The binder covered a mostly loop-built surface of a MobA/VirD2-like nuclease domain-containing protein from Oscillospiraceae, where exposed nonpolar side chains lay alongside several lysines. The structures and binding effects described here were computed, not measured in a laboratory.

Target: MPVMKVANKKGTHQNENARSLLYDYIMQPNKIPHQLVGRESVGANVVEEMNQTAQQFNKDSRIRVRHFMVSYTPFDTTDPTVVDAIAREVAAYLGQRYQVVYAVHEDTKNLHFHIMFNAVSYVDGYKYHGDKAEHFQLLNAINAANHRYGIYSIKYVSTLSDEDIQ

Starting binder: VPGNSPASKKEQAEILPMVAEIVGGDPDIVRYFALVLRTMSPAQLRRFRRQSERVLRRQRRKERAQ

Computed backbone of the complex, before any changes:
Amino acid sequence: MPVMKVANKKGTHQNENARSLLYDYIMQPNKIPHQLVGRESVGANVVEEMNQTAQQFNKDSRIRVRHFMVSYTPFDTTDPTVVDAIAREVAAYLGQRYQVVYAVHEDTKNLHFHIMFNAVSYVDGYKYHGDKAEHFQLLNAINAANHRYGIYSIKYVSTLSDEDIQ
Amino acid sequence: VPGNSPASKKEQAEILPMVAEIVGGDPDIVRYFALVLRTMSPAQLRRFRRQSERVLRRQRRKERAQ
């Protein structure tokens, strides 16, 4: 059974450099040895385009970027291409309204993907709240993708720690 | 109530080291599995023990092949 960890709303996510710092973290070469990464609704200049969207809507303040990860144990899967396929489906779901990037990290025995998405929607400038309803919809989308690949539902969600982001 | 008997606690203590090896000693995942094991019936613990043994055997075989 996979575990989801959601970034808290404090610290770097409200910094003007929040998008750049997070992008640099999730794209670290030693964590992505097979380059299992993807983008939805954003071009190659990910951070610049996310900044421009938030500025276009005059909402480039407070929480600038959203971040979560999903971790899979060897009980769930040992195949990073399965994790990539799941991450791609989740990114496509979020990409209907938000600019998204993901990376599959393979630096531990527990494969995990990180998703970073712009807090400001490119569709209408709506700012993702991360309330119970939005979290439930996201969790449902993740679990639908998990089930497609024979993986059980997430039953536990916790907060990302500083150690999780090393 | 499930998982509180001495027999269940003993089986949980025997399973948890296998889980720890499988997940590379990740303390958050190990703690999570410790909580989940305490909710399992004796029948669920026996099934999970067998699954843990299979996963660990497969993982050790892969590591030797590398």
């Amino acid at each position: 059974m996979p575990v989801m960890k959601v970034a808290n709303k404090k610290g770097t996510h409200q910094n003007e450099n929040a998008r750049s710092l997070l992008y640099d973290y999730i794209m670290q070469p030693n964590k992505i040895p097979h380059q299992l990464v993807g983008r939805e609704s954003v071009g190659a200049n990910v951070v610049e385009e996310m900044n421009q969207t938030a500025q276009q809507f005059n909402k480039d303040s407070r929480i600038r970027v959203r971040h979560f990860m999903v971790s899979y144990t060897p009980f769930d899967t040992t195949d990073p291409t399965v994790v990539d396929a799941i991450a791609r489906e989740v990114a496509a779901y979020l990409g209907q309204r938000y600019q998204v990037v993901y990376a599959v990290h393979e630096d531990t025995k527990n494969l995990h993907f990180h998703i970073m998405f712009n807090a400001v929607s490119y569709v209408d400038g709506y700012k993702y709240h991360g309330d119970k309803a939005e979290h439930f919809q996201l969790l449902n989308a993740i679990n639908a993708a998990n089930h497609r690949y024979g993986i059980y539902s997430i039953k536990y969600v916790s907060t990302l720690s500083d150690e999780d982001i090393q | 109530v499930p998982g509180n008997s001495p027999a269940s606690k003993k089986e949980q203590a025997e399973i948890l080291p296998m889980v720890a090896e499988i997940v590379g000693g990740d303390p958050d995942i190990v703690r999570y599995f410790a909580l989940v094991l305490r909710t399992m019936s004796p029948a669920q613990l026996r099934r999970f023990r067998r699954q843990s043994e299979r996963v660990l055997r497969r993982q050790r075989r892969k590591e030797r092949a590398q």

In the starting model, all three helices of the 66-residue minibinder converged on the target's T73, P74 and F75. The second helix also reached target M1, V3, K5 and Y156, while the first and third met K109. The starting design served as the first running best.

## Variant 1: V23Q

Under V23Q, predicted binding was much worse, and the starting design stayed. The binder's V23, in the first helix, had rested against target T73 and made a backbone hydrogen bond to N110. With glutamine, no reliable bound arrangement emerged. A longer, polar side chain may have fitted poorly there.

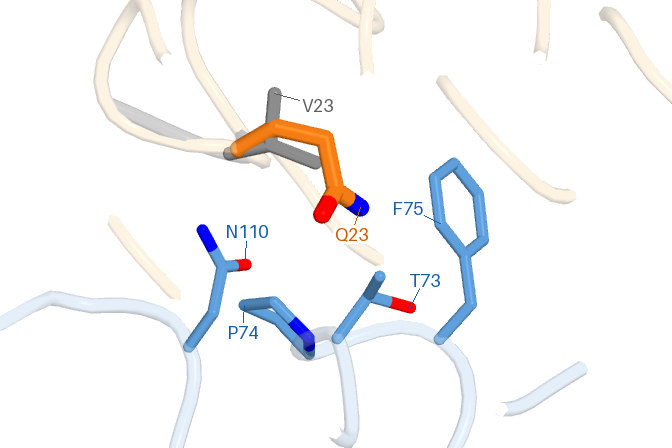
V23Q laid onto the earlier design's pose near T73, P74, F75 and N110, with the old side chain gray, the new one orange and target residues blue. Here and below, any dashes link polar atoms that lie close in one sampled model; only those that persist from model to model count as bonds in the text.

## Variant 2: F33Y

The complex bearing F33Y was predicted to be tighter, and it became the running best. In the second helix, F33 had lain against target F75. Tyrosine preserved that contact and added a hydrogen bond to the backbone of target M1. Its hydroxyl probably supplied a polar anchor without sacrificing aromatic packing.

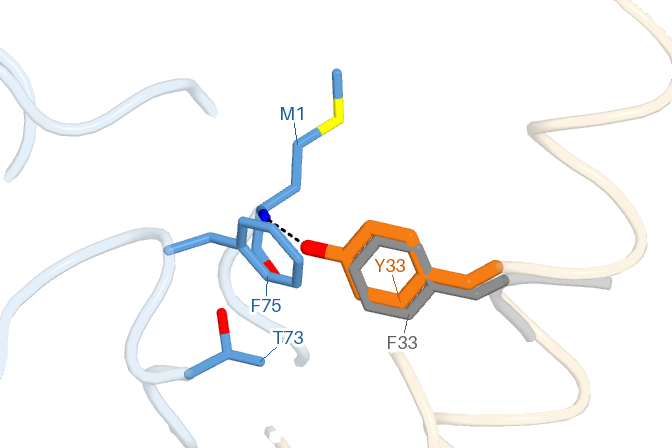
F33Y with target M1, T73 and F75.

## Variant 3: S52A

The binder bearing S52A engaged the target less tightly in the model and was set aside. Serine and alanine both touched target F75 from the third helix, so the contacts did not explain the loss.

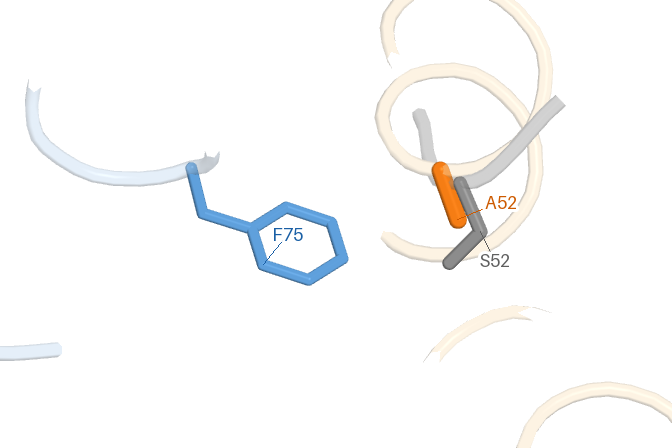
S52A with target F75.

## Variant 4: I22W

From what the model said, I22W greatly diminished binding, so it was dropped. The first helix's I22 had nestled against target P74 and F75, whereas the tryptophan variant could not be placed with confidence. The broad indole ring was plausibly too bulky for that space.

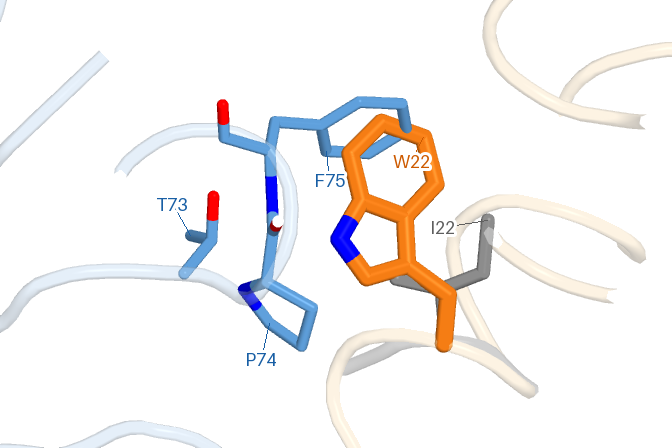
I22W laid onto the earlier design's pose near target T73, P74 and F75.

## Variant 5: Q51E

The takeaway for Q51E was that predicted binding held about steady, and the running best kept glutamine. Both side chains leaned on target F75 from the third helix. Their similar shapes may have mattered more than the added charge.

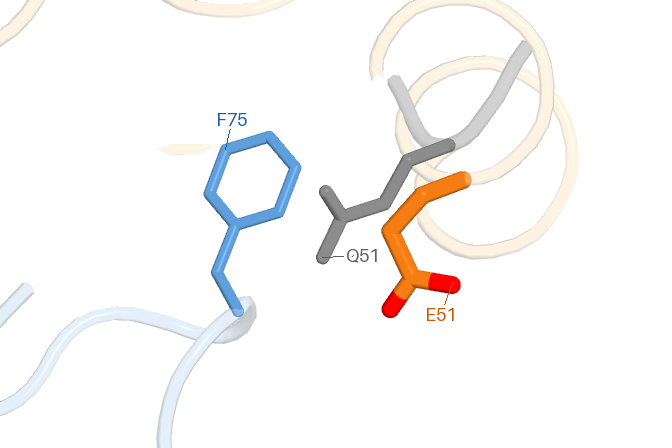
Q51E with target F75.

## Variant 6: S52K

Under S52K, computed binding was far worse, and serine stayed. The binder's S52 had adjoined target F75, but lysine left the complex without a dependable arrangement. A long, charged side chain may not have been accommodated. Size alone could not account for this position, since the small alanine had also fallen short.

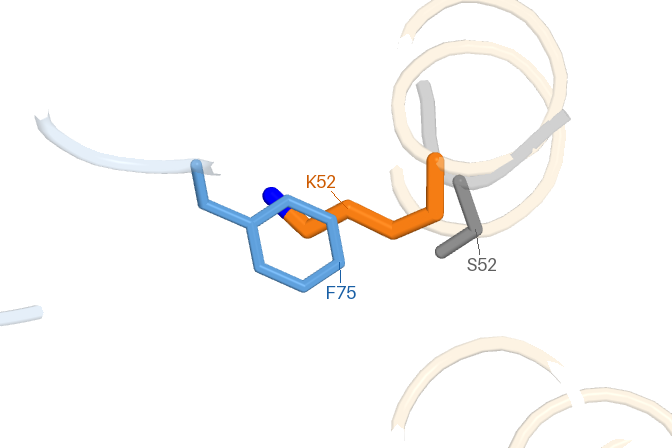
S52K laid onto the earlier design's pose near target F75.

## Variant 7: E21Y

The complex bearing E21Y was predicted to be looser than with the running best, and it was not retained. This first-helix position made a backbone hydrogen bond to target K109 with either residue. Removing a negative charge near a lysine might have cost something, but the contacts showed no cause.

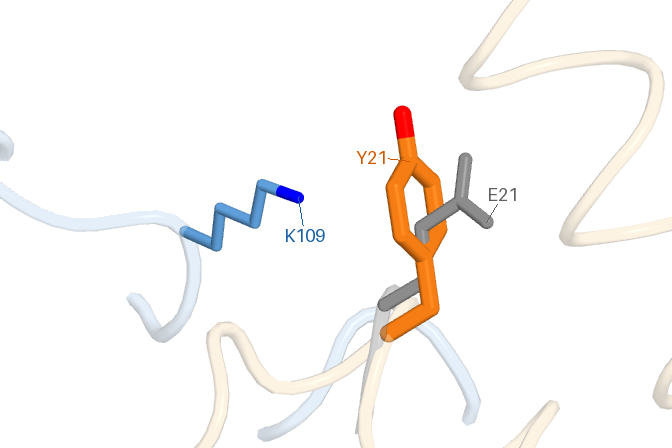
E21Y with target K109.

## Variant 8: V55A

The binder bearing V55A was expected to engage the target far less tightly and was discarded. From the third helix, V55 had pressed against target P74 and F75. Alanine yielded no trustworthy placement, suggesting that valine's branched side chain filled space needed to seat the binder on these rings.

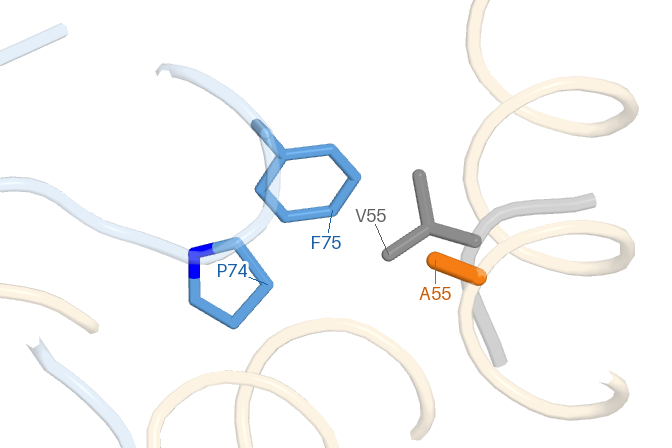
V55A with target P74 and F75.

## Variant 9: Y32V

According to the model, Y32V likely enhanced binding, and it joined F33Y in the running best. In the second helix, Y32 had contacted target V3 and Y156, while valine in this model contacted only Y156. No new interaction accounted for the gain, though a smaller residue may have let the helix settle more comfortably.

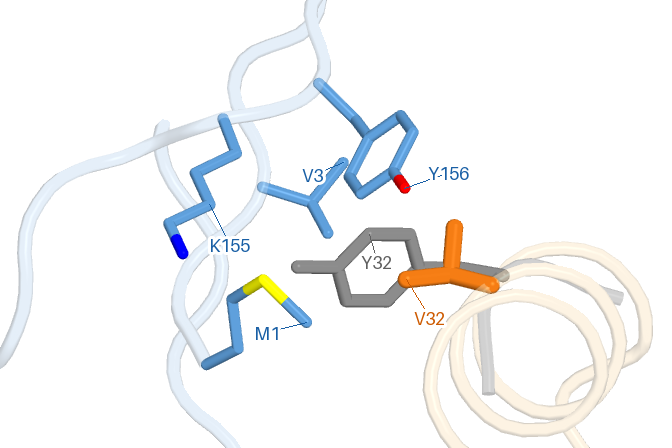
Y32V with target M1, V3, K155 and Y156.

## Variant 10: G24V

For G24V, predicted binding deteriorated sharply, and glycine was kept. The binder's G24, in the loop after the first helix, had only grazed target K109, and valine found no consistent partner. Binder E21 also lost its backbone hydrogen bond to K109, and I29 lost contact with target N110. Glycine permits backbone angles that valine resists, so the substitution may have distorted the turn.

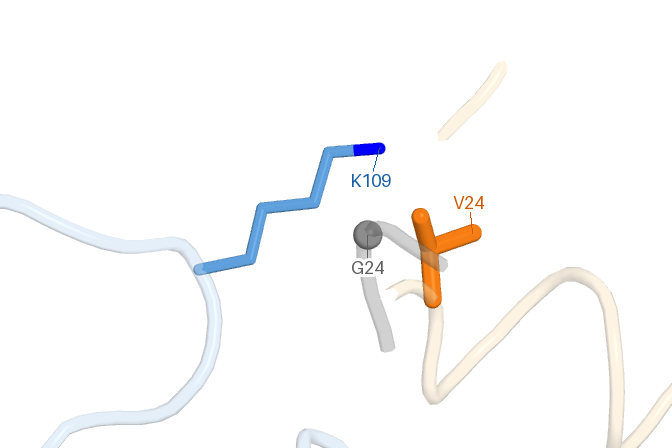
G24V with target K109.

## Variant 11: V36D

Under V36D, modelled binding was better, and the substitution was carried forward with F33Y and Y32V. Aspartate preserved this second-helix position's contact with target M1 and added a salt bridge to K155. Binder Y33 also came to rest against target T73. The gain probably reflected pairing an acid with a lysine that valine had left unused.

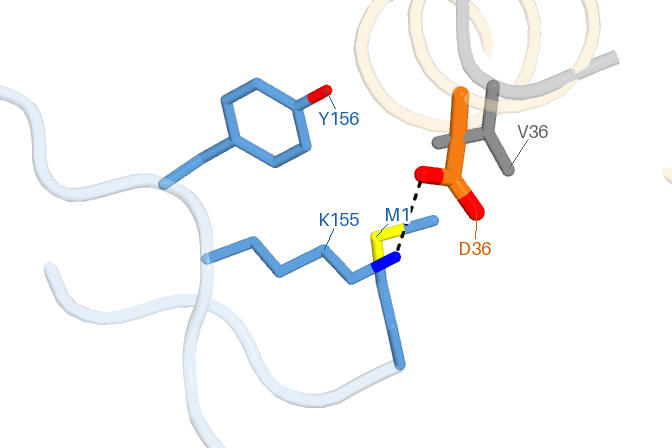
V36D with target M1, K155 and Y156.

## Variant 12: E21V

The complex bearing E21V was predicted to be about as tight as with the running best, which remained unchanged. By now the binder's E21 merely brushed target K109, as did valine. Negative charge therefore seemed dispensable here, making it a doubtful explanation for the tyrosine result, although that came from an earlier design.

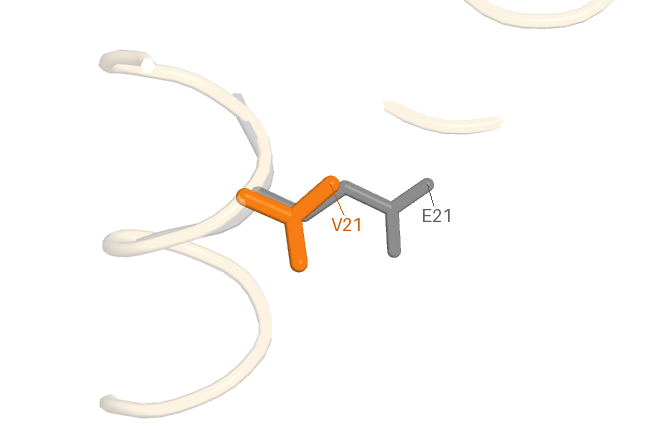
E21V, with no target residue close enough to be drawn.

## Variant 13: V23L

The binder bearing V23L engaged the target much less tightly in the model and was not adopted. Leucine retained valine's contact with target T73 and the backbone hydrogen bond to N110. Elsewhere, binder Q59 gained contact with target K109, but I29 left T73, and D28 lost its packing against K5 and its proximity to the like-charged D164. The longer side chain may have shifted the second helix.

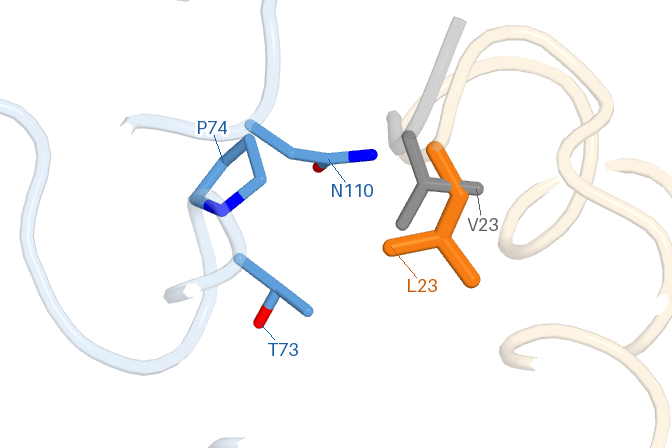
V23L with target T73, P74 and N110.

## Variant 14: F48Y

The model indicated that F48Y greatly diminished binding, so phenylalanine stayed. The third helix's F48 had packed against target F75, but tyrosine scarcely reached it, and binder D28 no longer packed against target K5. The same chemical change had helped at position 33, where it gained a hydrogen bond. Here the hydroxyl found no target partner and may have displaced the ring.

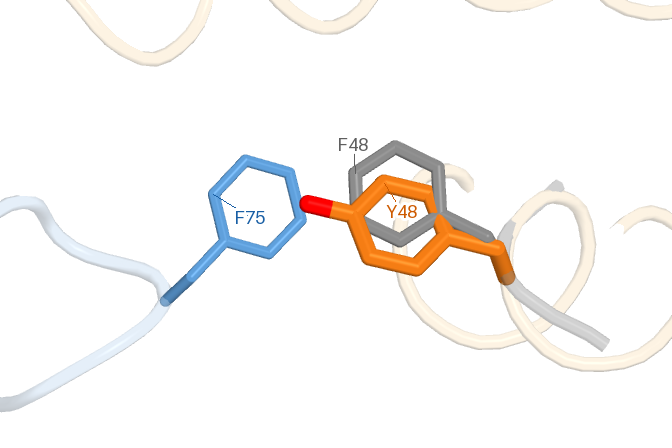
F48Y with target F75.

## Variant 15: V23A

The takeaway for V23A was a steep fall in predicted binding, and valine remained. Alanine kept the backbone hydrogen bond to target N110 but lost contact with T73. Binder I29 also left N110, V32 left target V3, and Y33 lost a hydrogen bond to T73.

In exchange, binder D28 touched target Y156, and D26 formed a salt bridge with K5 while approaching the like-charged D164. New contacts thus did not guarantee a gain. With glutamine, leucine and alanine all faring badly, position 23 appeared to need valine's particular size and shape.

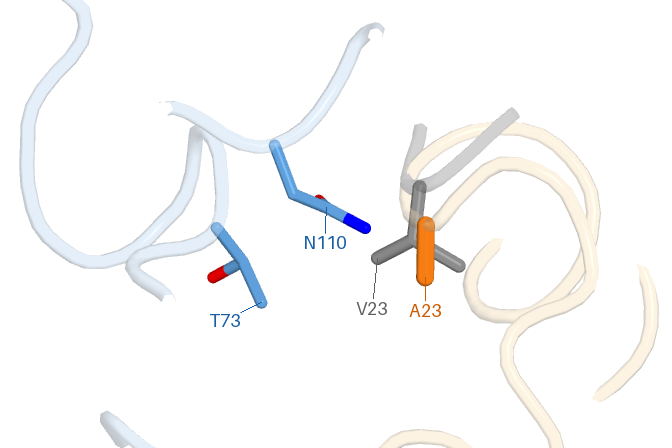
V23A with target T73 and N110.

## Variant 16: I22F

Under I22F, predicted binding was much worse, and isoleucine was retained. Phenylalanine still met target F75 but lost P74. Binder V19 also lost F75, while D28 stopped packing against target K5 and moved away from D164. Together with the tryptophan result, this suggested that an aromatic ring fitted poorly in isoleucine's place.

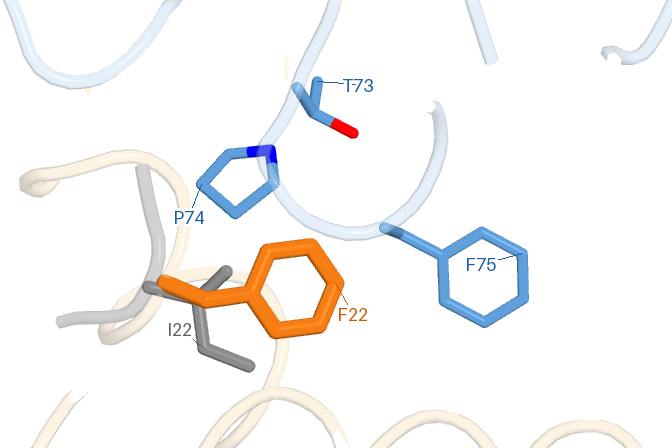
I22F with target T73, P74 and F75.

## The resulting design

The best design overall was F33Y+Y32V+V36D, predicted to bind far better than the start, with a confidently modelled interface. In its final model, V32 touched target M1 and V3 as well as Y156, and Y33 hydrogen-bonded to both T73 and the M1 backbone.

Final binder: VPGNSPASKKEQAEILPMVAEIVGGDPDIVRVYALDLRTMSPAQLRRFRRQSERVLRRQRRKERAQ

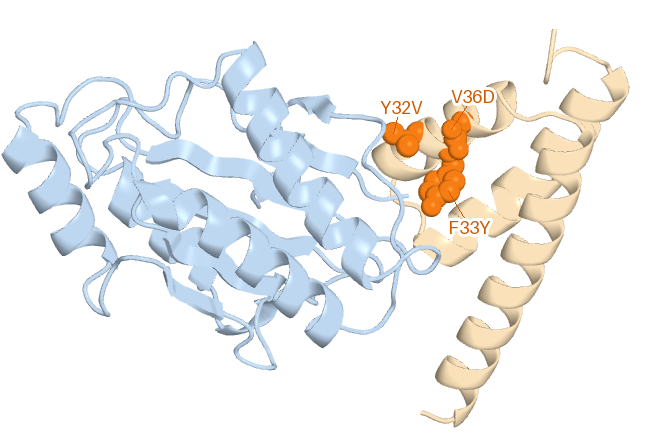
The whole final complex, with the target pale blue, the binder pale orange and the side chains that differ from the start as orange spheres.

## What this target wants

The predictions favored a closely fitted nonpolar core around target T73, P74 and F75, carried by binder I22, V23, F48 and V55. They also favored serine at 52 and glycine in the turn at 24. Binder V19 and I29 contributed packing, and D28 and E63 formed salt bridges with target K5 and K109, but these positions were never varied.

Along the second helix, the predictions favored a compact nonpolar residue at 32, tyrosine at 33 to combine packing with hydrogen bonding, and aspartate at 36 to meet target K155. They tolerated glutamate at 51 and valine at 21. They argued against aromatics at 22, tyrosine at 21 or 48, alanine or lysine at 52, valine at 24, trimming V55, and either lengthening or shortening V23.